Designing a helical minibinder against TnpV

The target was the TnpV protein from Bacillota, with this sequence: MKIKYHKVGDYYYPNLEINKDKVHLSKYGRMKLIFMKEYQKGLYFKLLSTNELNNYLQTIDVEASELYDQLLVDFKKKRNITGNMKEKNQMLWIQEMNNVEICIDELIKNEVIYA

The starting design was a 75-residue minibinder: MNPKELRKRRKALRGALARLFRALRLIRERLAAAKASGDSAEAERLKAEAKKVRREIREAVSELVDLHEEMRQSQ

Predicted structure:
């Protein structure tokens, strides 16, 4: 099994696929589940009753992860965050990466999860 | 672009991305089925479709980032 990581602030976080007893969900898949149970009850019970809920959540999780990676590349390019910056001024690099990742998290939540 | 126009464009991009991800999900399901049945011609067609959809997603994401940065600078 290949463990993939994503970064929040100064820290890398593993995608915790091993810790689920049935479906490998990142935080975005778990957030979608919570949102569906509160605000999309019809869809939630439909998918639960047809035994499609776990597959749907895993698909959302994959979509969110793919969107995250694409957003990260584009934000780093737009804000000129480079390896040279990391080498010359690590504190600035960390600050800029944190800001980008917060923006990405908000975008994914608003465009994928709460949609 | 004024803030109202920016929000309208963001909503349109959100809709486009949602549709593209749904299309990609369907293509992936159909591709898995084609591989399981040994239908190589269908599998290759679906791979080409997936490639096109992924390209469109990348284009929409690039525009979303540009739009987000414009909205941030207008604060």
């Amino acid at each position: 099994m290949k463990i993939k990581y994503h970064k929040v602030g100064d820290y890398y976080y593993p995608n915790l696929e091993i810790n689920k007893d049935k479906v490998h969900l990142s935080k975005y898949g778990r957030m979608k589940l919570i949102f569906m149970k509160e605000y999309q009850k019809g869809l939630y019970f439909k998918l639960l009753s047809t035994n499609e809920l776990n597959n749907y959540l895993q698909t959302i999780d994959v979509e969110a992860s793919e969107l995250y990676d694409q957003l990260l590349v584009d934000f780093k390019k737009k804000r000129n965050i480079t390896g040279n910056m990391k080498e010359k001024n690590q504190m600035l690099w960390i600050q800029e990466m944190n800001n980008v990742e917060i923006c990405i998290d908000e975008l994914i939540k608003n465009e994928v999860i709460y949609a | 672009m004024n803030p109202k126009e920016l929000r309208k464009r963001r909503k349109a991009l959100r809709g486009a991305l949602a549709r593209l991800f749904r299309a990609l999900r369907l293509i992936r399901e159909r591709l898995a089925a084609a591989k399981a049945s040994g239908d190589s011609a269908e599998a290759e067609r679906l791979k080409a479709e997936a490639k096109k959809v992924r390209r469109e997603i990348r284009e929409a994401v690039s525009e979303l980032v540009d739009l987000h940065e414009e909205m941030r600078q207008s604060q």

The site lay on a helical face of the target that mixed charged and hydrophobic side chains. From the binder's first helix, Arg14, Arg25 and Arg28 formed salt bridges with target Glu111, Glu63 and Glu66, respectively. The second helix rested against target Gln70, Leu71, Asp74 and Phe75, and offered acidic partners to target Lys78 and Arg79. All structures were computed rather than measured, so every effect on binding should be read as a prediction. Each step made replacements in the working design, meaning the best binder up to that point.

Step 1. F21Y, in the first helix, was predicted to boost binding greatly, and it was kept. Both rings leaned against target Glu63. Elsewhere, binder Arg58 gained a backbone hydrogen bond with target Gln70, and binder Arg72 settled against target Arg79. Tyrosine's hydroxyl may suit this polar neighborhood, although no hydrogen bond from it was identified.

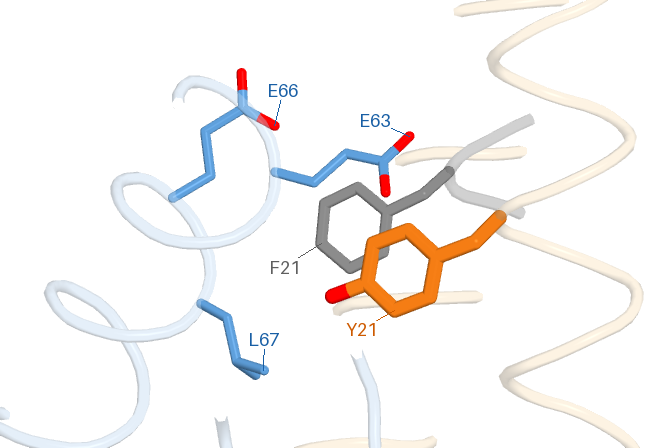
F21Y is shown with the old side chain in gray, the new one in orange, and target Glu63, Glu66 and Leu67 in blue. In every panel, a dashed line is a polar contact in that particular model; the text counts only contacts that most of the models share.

Step 2. With A32Y, further along the first helix, the modelled interface deteriorated sharply. Neither alanine nor tyrosine kept in touch with the target, yet the binder shifted. The bulky ring may have acted indirectly, but the contacts did not explain the loss.

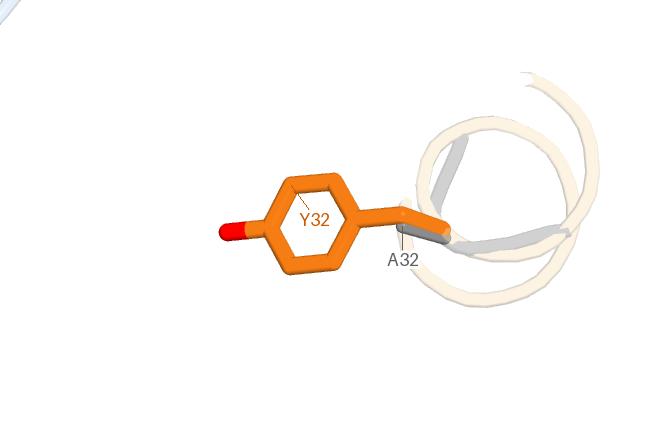
A32Y is shown with the old binder laid onto the new pose and no target residue near enough to draw.

Step 3. R14K and R25F, both in the first helix, had a strongly negative predicted effect. Binder Arg14 had rested against target Asn110 and paired with Glu111, while binder Arg25 had paired with target Glu63. Afterwards the binder could not be placed reliably. Removing a positive charge from an acidic patch was a plausible cause, though the replacements were not separated.

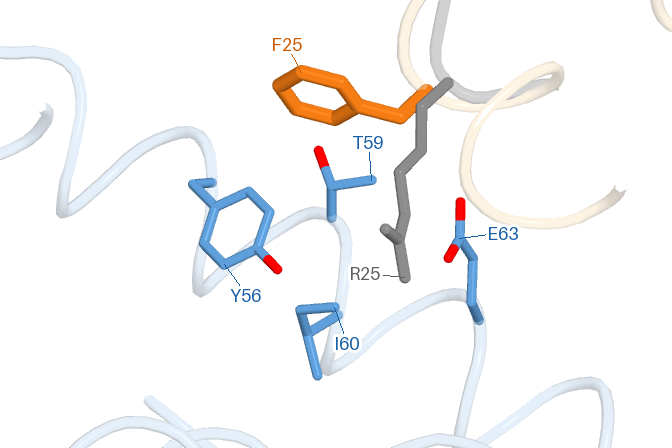
R25F is shown with target Tyr56, Thr59, Ile60 and Glu63.

Step 4. I57G, in the second helix, was expected to give a much weaker binder. The isoleucine had only grazed target Gln70, but with glycine no dependable pose emerged. Glycine favors flexibility and has no side chain to pack, so the damage may have been to the binder's own fold.

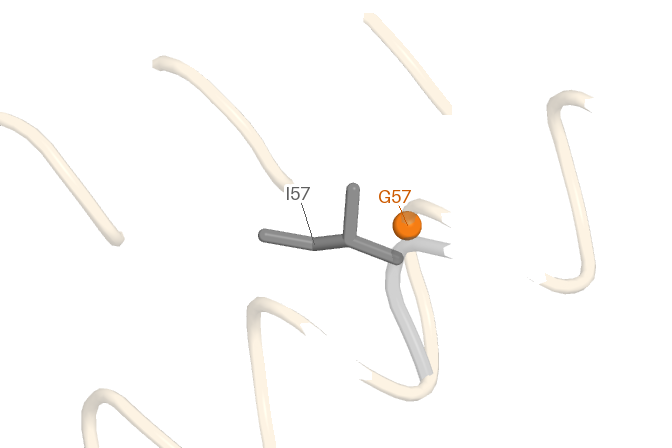
I57G is shown with no target residue close enough to draw.

Step 5. L17E in the first helix and H68Y in the second were predicted to diminish binding severely. Binder Leu17 had brushed target Glu111, and binder His68 had lain against target Phe75 and Cys103. The variant's placement was uncertain. The new glutamate might have repelled target Glu111, or the larger ring might have been crowded.

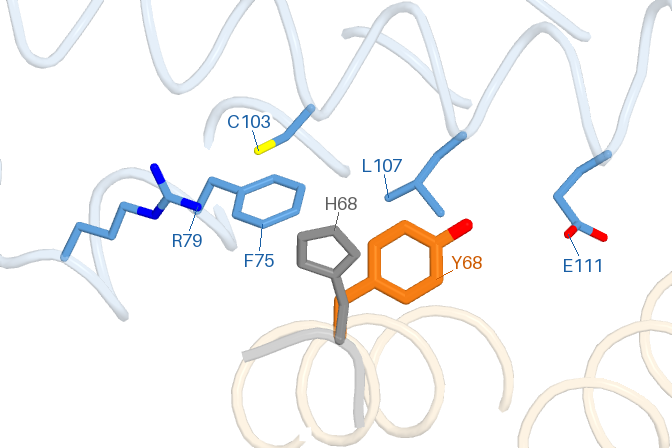
H68Y is shown on the earlier design's pose, with target Phe75, Arg79, Cys103, Leu107 and Glu111.

Step 6. With A33R in the first helix and H68M in the second, the modelled interface improved, and both entered the working design. Position 33 had no lasting target contact before or after. Binder Met68 stayed on target Phe75 and reached Leu107 instead of Cys103, suggesting that a flexible, nonpolar chain suited this patch. Binder Tyr21 also gained target Val112 and binder Arg28 paired with target Glu63, while binder Leu64 eased away from target Leu107. Neither replacement could be credited alone.

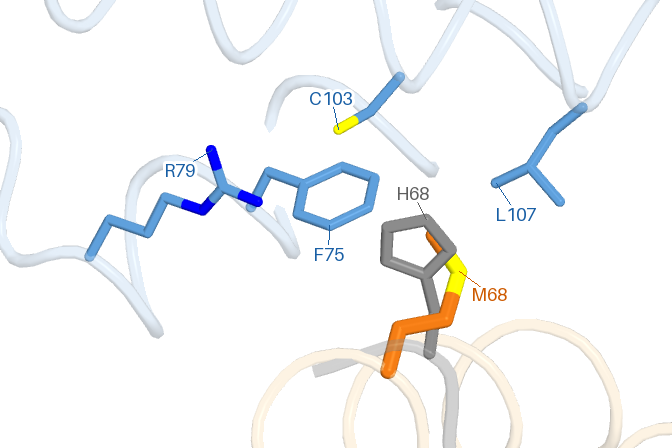
H68M is shown with target Phe75, Arg79, Cys103 and Leu107.

Step 7. R14K and R25F were applied to the updated working design, and the predicted effect was again strongly negative. Binder Lys14 only skimmed target Glu111, where arginine had made a salt bridge. Binder Arg25, despite lying near the target's positive Lys32, had packed against Ile60, paired with Glu63 and hydrogen-bonded to the backbone of Val112. Phenylalanine touched target Leu43 and Tyr56 but could supply neither polar interaction. The salt bridge from binder Arg54 to target Glu66 also disappeared.

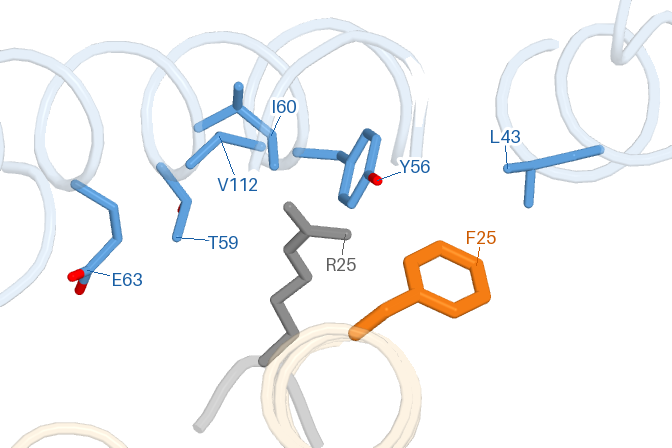
R25F is shown with target Leu43, Tyr56, Thr59, Ile60, Glu63 and Val112.

Step 8. A18E and R25K, in the first helix, were expected to yield a far weaker binder. Binder Ala18 had sat just within reach of target Glu111, so glutamate there risked repulsion. Lysine kept the charge at position 25 but lacked arginine's broad guanidinium group, which may have been needed to engage target Glu63 and Val112 together. Without a reliable pose, both explanations remained open.

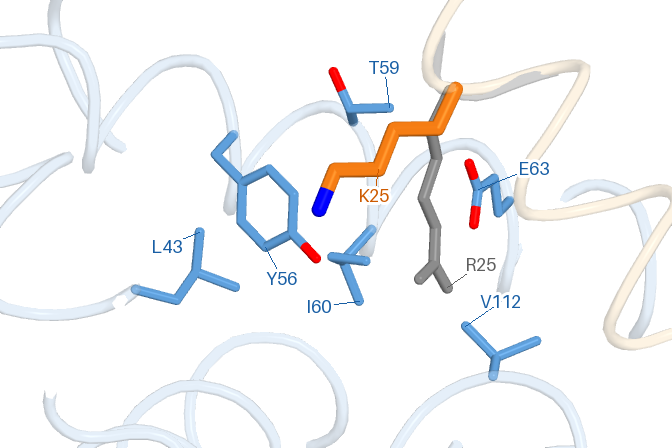
R25K is shown on the earlier design's pose, with target Leu43, Tyr56, Thr59, Ile60, Glu63 and Val112.

Step 9. When R25F was combined with L64I in the second helix, the modelled interface deteriorated markedly. Position 64 made only glancing contact with target Leu107 either way. Binder Phe25 rested on target Thr59, giving up the arginine's salt bridge and hydrogen bond. Binder Arg28 lost target Glu63, and binder Arg58 lost its hydrogen bond with target Gln70. New packing on target Leu67 and Lys78 apparently did not compensate.

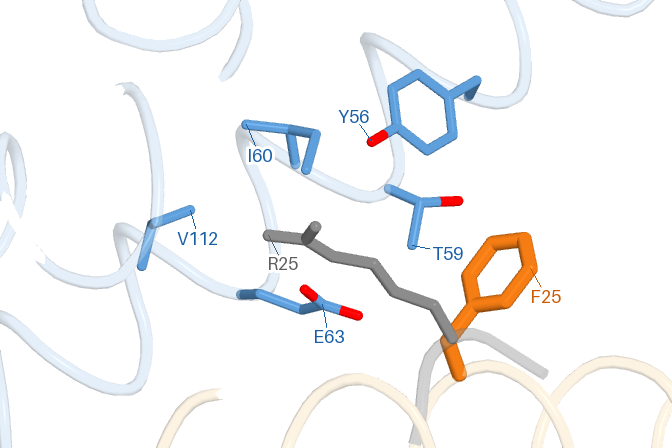
R25F is shown with target Tyr56, Thr59, Ile60, Glu63 and Val112.

Step 10. R14Q in the first helix and V61P in the second left predicted binding about unchanged, and were not kept. Binder Gln14 exchanged the salt bridge to target Glu111 for a hydrogen bond, and packed against that residue and Leu107. Proline often disrupts helices, yet binder Pro61 retained valine's contacts with target Leu67, Gln70 and Leu71. Added packing, such as binder Arg22 on target Ala115, may have offset losses that included binder Arg54's salt bridge to target Glu66.

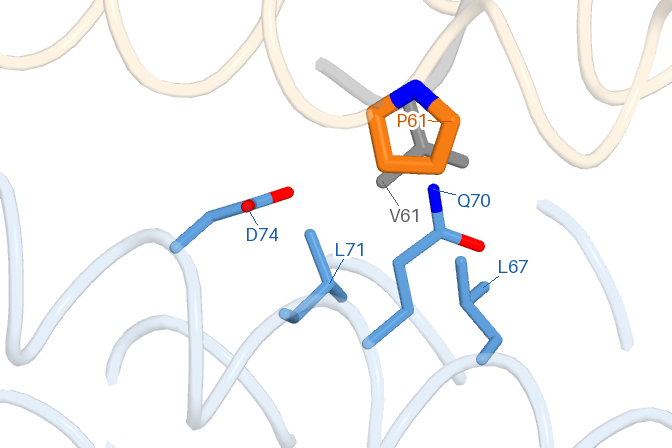
V61P is shown with target Leu67, Gln70, Leu71 and Asp74.

Step 11. Y21L, in the first helix, was predicted to diminish binding greatly. The tyrosine had spanned target Glu63 and Val112, whereas the leucine variant found no convincing position. A shorter, branched side chain probably could not stand in for the ring and its hydroxyl.

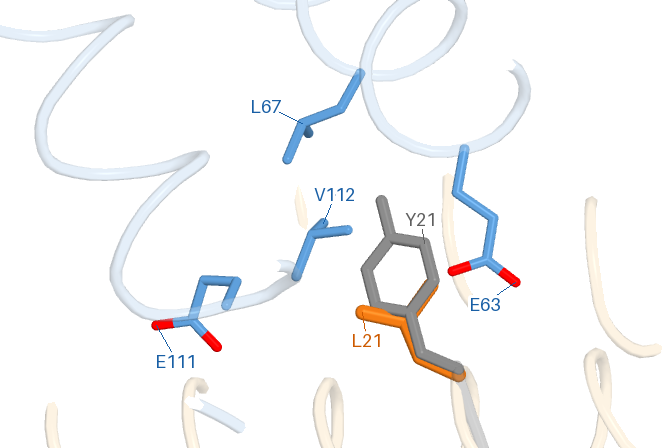
Y21L is shown on the earlier design's pose, with target Glu63, Leu67, Glu111 and Val112.

Step 12. For R28K, also in the first helix, the predicted effect was large and negative. Arginine had lain against target Thr59 and paired with Glu63, but lysine held no stable contact. Binder Arg54 lost target Glu66 as well. Because this lone replacement preserved charge, arginine's reach and hydrogen-bonding geometry seemed to matter.

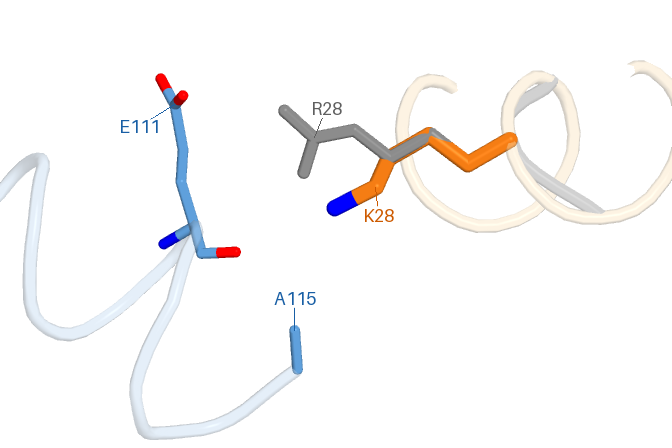
R28K is shown with the old binder laid onto the new pose, beside target Glu111 and Ala115.

Step 13. R25W and L64V, one in each helix, were expected to make a much weaker binder. No trustworthy pose remained. Tryptophan could not reproduce the salt bridge from binder Arg25 to target Glu63, and valine shortened a side chain that had scarcely reached target Leu107. Losing the arginine seemed the likelier cause, though this step did not isolate it.

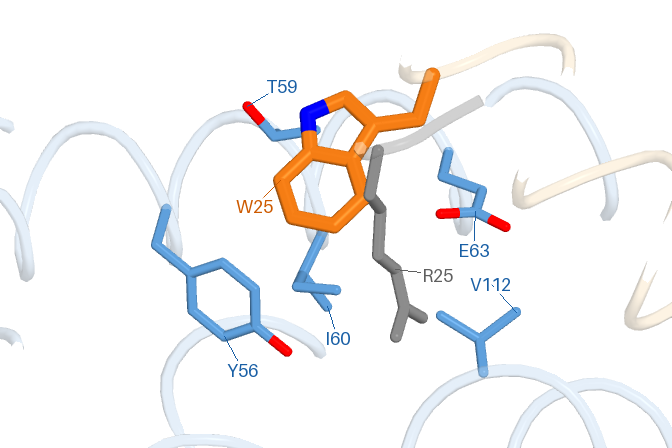
R25W is shown with target Tyr56, Thr59, Ile60, Glu63 and Val112.

Step 14. After L17A and Y21F, in the first helix, the modelled interface deteriorated badly. Position 17 lost its faint contact with target Glu111, and binder Phe21 left target Glu63 to lie against Leu67, Glu111 and Val112. As the binder shifted, its Arg54 switched from target Glu66 to Glu63, and its Arg58 traded the hydrogen bond with target Gln70 for a salt bridge with Asp74. This fitted a role for the hydroxyl, although L17A could also have contributed.

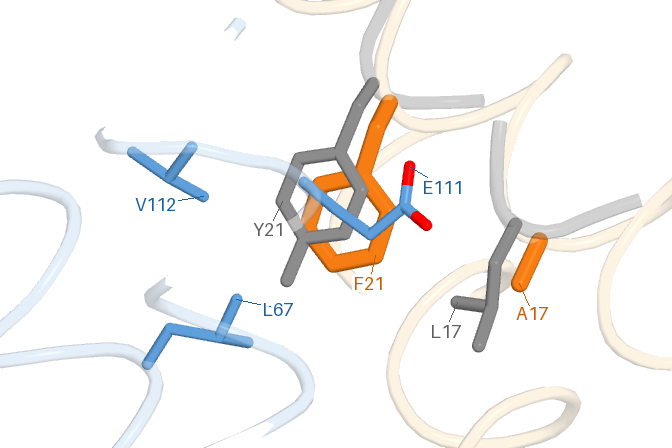
Y21F and L17A are shown with the old binder laid onto the new pose, beside target Leu67, Glu111 and Val112.

Step 15. E29L in the first helix and R58K in the second were predicted to boost binding greatly, and both were carried forward. Binder Glu29 had made no lasting contact, but leucine nestled against target Leu47, Glu52 and Tyr56. Binder Arg33 now paired with target Glu52, and binder Arg25 gained target Tyr56. Binder Lys58 preserved the packing and backbone hydrogen bond with target Gln70. The contacts pointed to the leucine, which added nonpolar surface and removed a negative charge near target Glu52, but it was never tested alone.

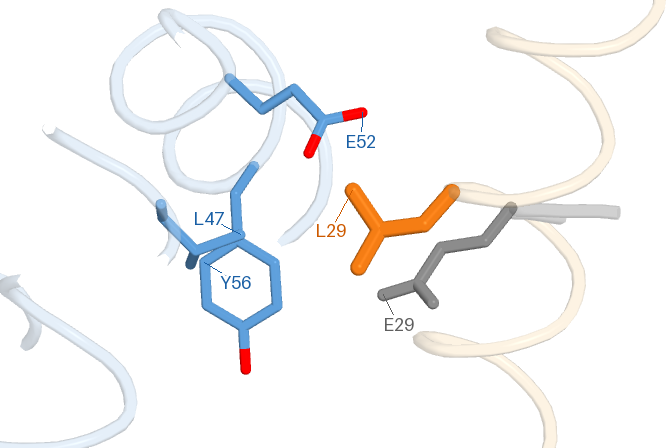
E29L is shown with target Leu47, Glu52 and Tyr56.

Step 16. R33D and E69K reversed a charge in each helix, with a strongly negative predicted effect. Binder Arg33 had paired with target Glu52, while binder Glu69 had lain against target Phe75, Lys78 and Arg79, forming a salt bridge with the last. Neither new residue held on to the target, and the binder adopted a different pose, plausibly because both attractions had become repulsions.

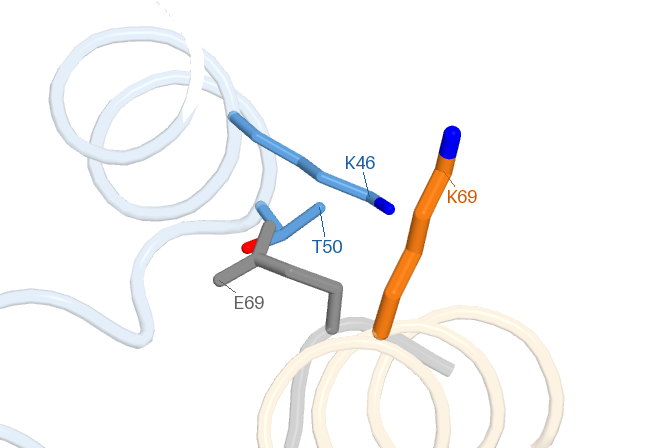
E69K is shown with the old binder laid onto the new pose, beside target Lys46 and Thr50.

Step 17. A18S and R25F, in the first helix, were predicted to diminish binding sharply. Position 18 had no persistent contact either way. Binder Phe25 kept only target Tyr56 from the arginine's network, and binder Leu29 lost target Leu47, Glu52 and Tyr56. The arginine may therefore have helped hold the neighboring helical turn against the target.

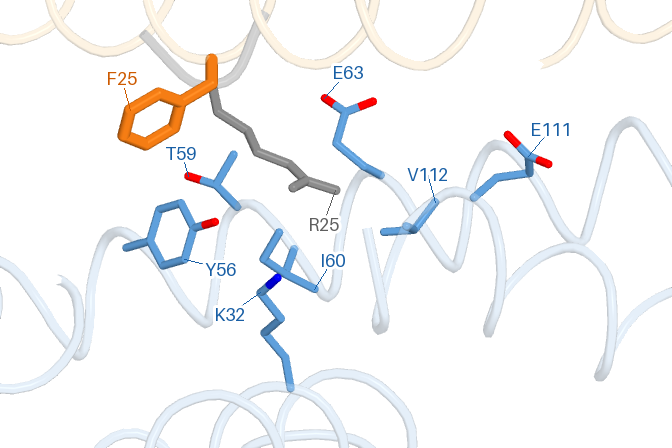
R25F is shown with target Lys32, Tyr56, Thr59, Ile60, Glu63, Glu111 and Val112.

The best design overall came from step 15 and carried F21Y, E29L, A33R, R58K and H68M. Its interface was modelled with confidence, and it was expected to be a far stronger binder than the start.

Its sequence was: MNPKELRKRRKALRGALARLYRALRLIRLRLARAKASGDSAEAERLKAEAKKVRREIKEAVSELVDLMEEMRQSQ

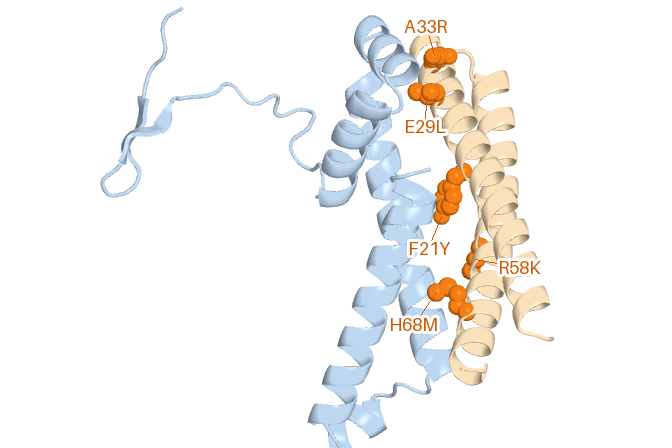
The final complex is shown with the target in pale blue, the binder in pale orange, and side chains that differ from the start as orange spheres.

For this target, the predictions favored a first helix with Arg25 and Arg28 facing the acidic patch at target Glu63 and Glu66, and with tyrosine at position 21. They also favored the design in which binder Leu29 and Arg33 extended the interface to target Leu47, Glu52 and Tyr56. Binder Arg14 paired with target Glu111, though glutamine was tolerated alongside V61P. On the second helix, the favored design placed nonpolar Val61, Val65 and Met68 along the strip containing target Leu67, Leu71, Phe75 and Leu107, with binder Asp66 and Glu69 opposite target Lys78 and Arg79.

The predictions argued against lysine at binder position 28, leucine at 21, tyrosine at 32 and glycine at 57. Every variant lacking binder Arg25 also fared much worse, although each carried another replacement, and the same caution applied to acids introduced near target Glu111 and to reversed salt bridges. Overall, they favored adding hydrophobic contact while leaving the central arginine network intact.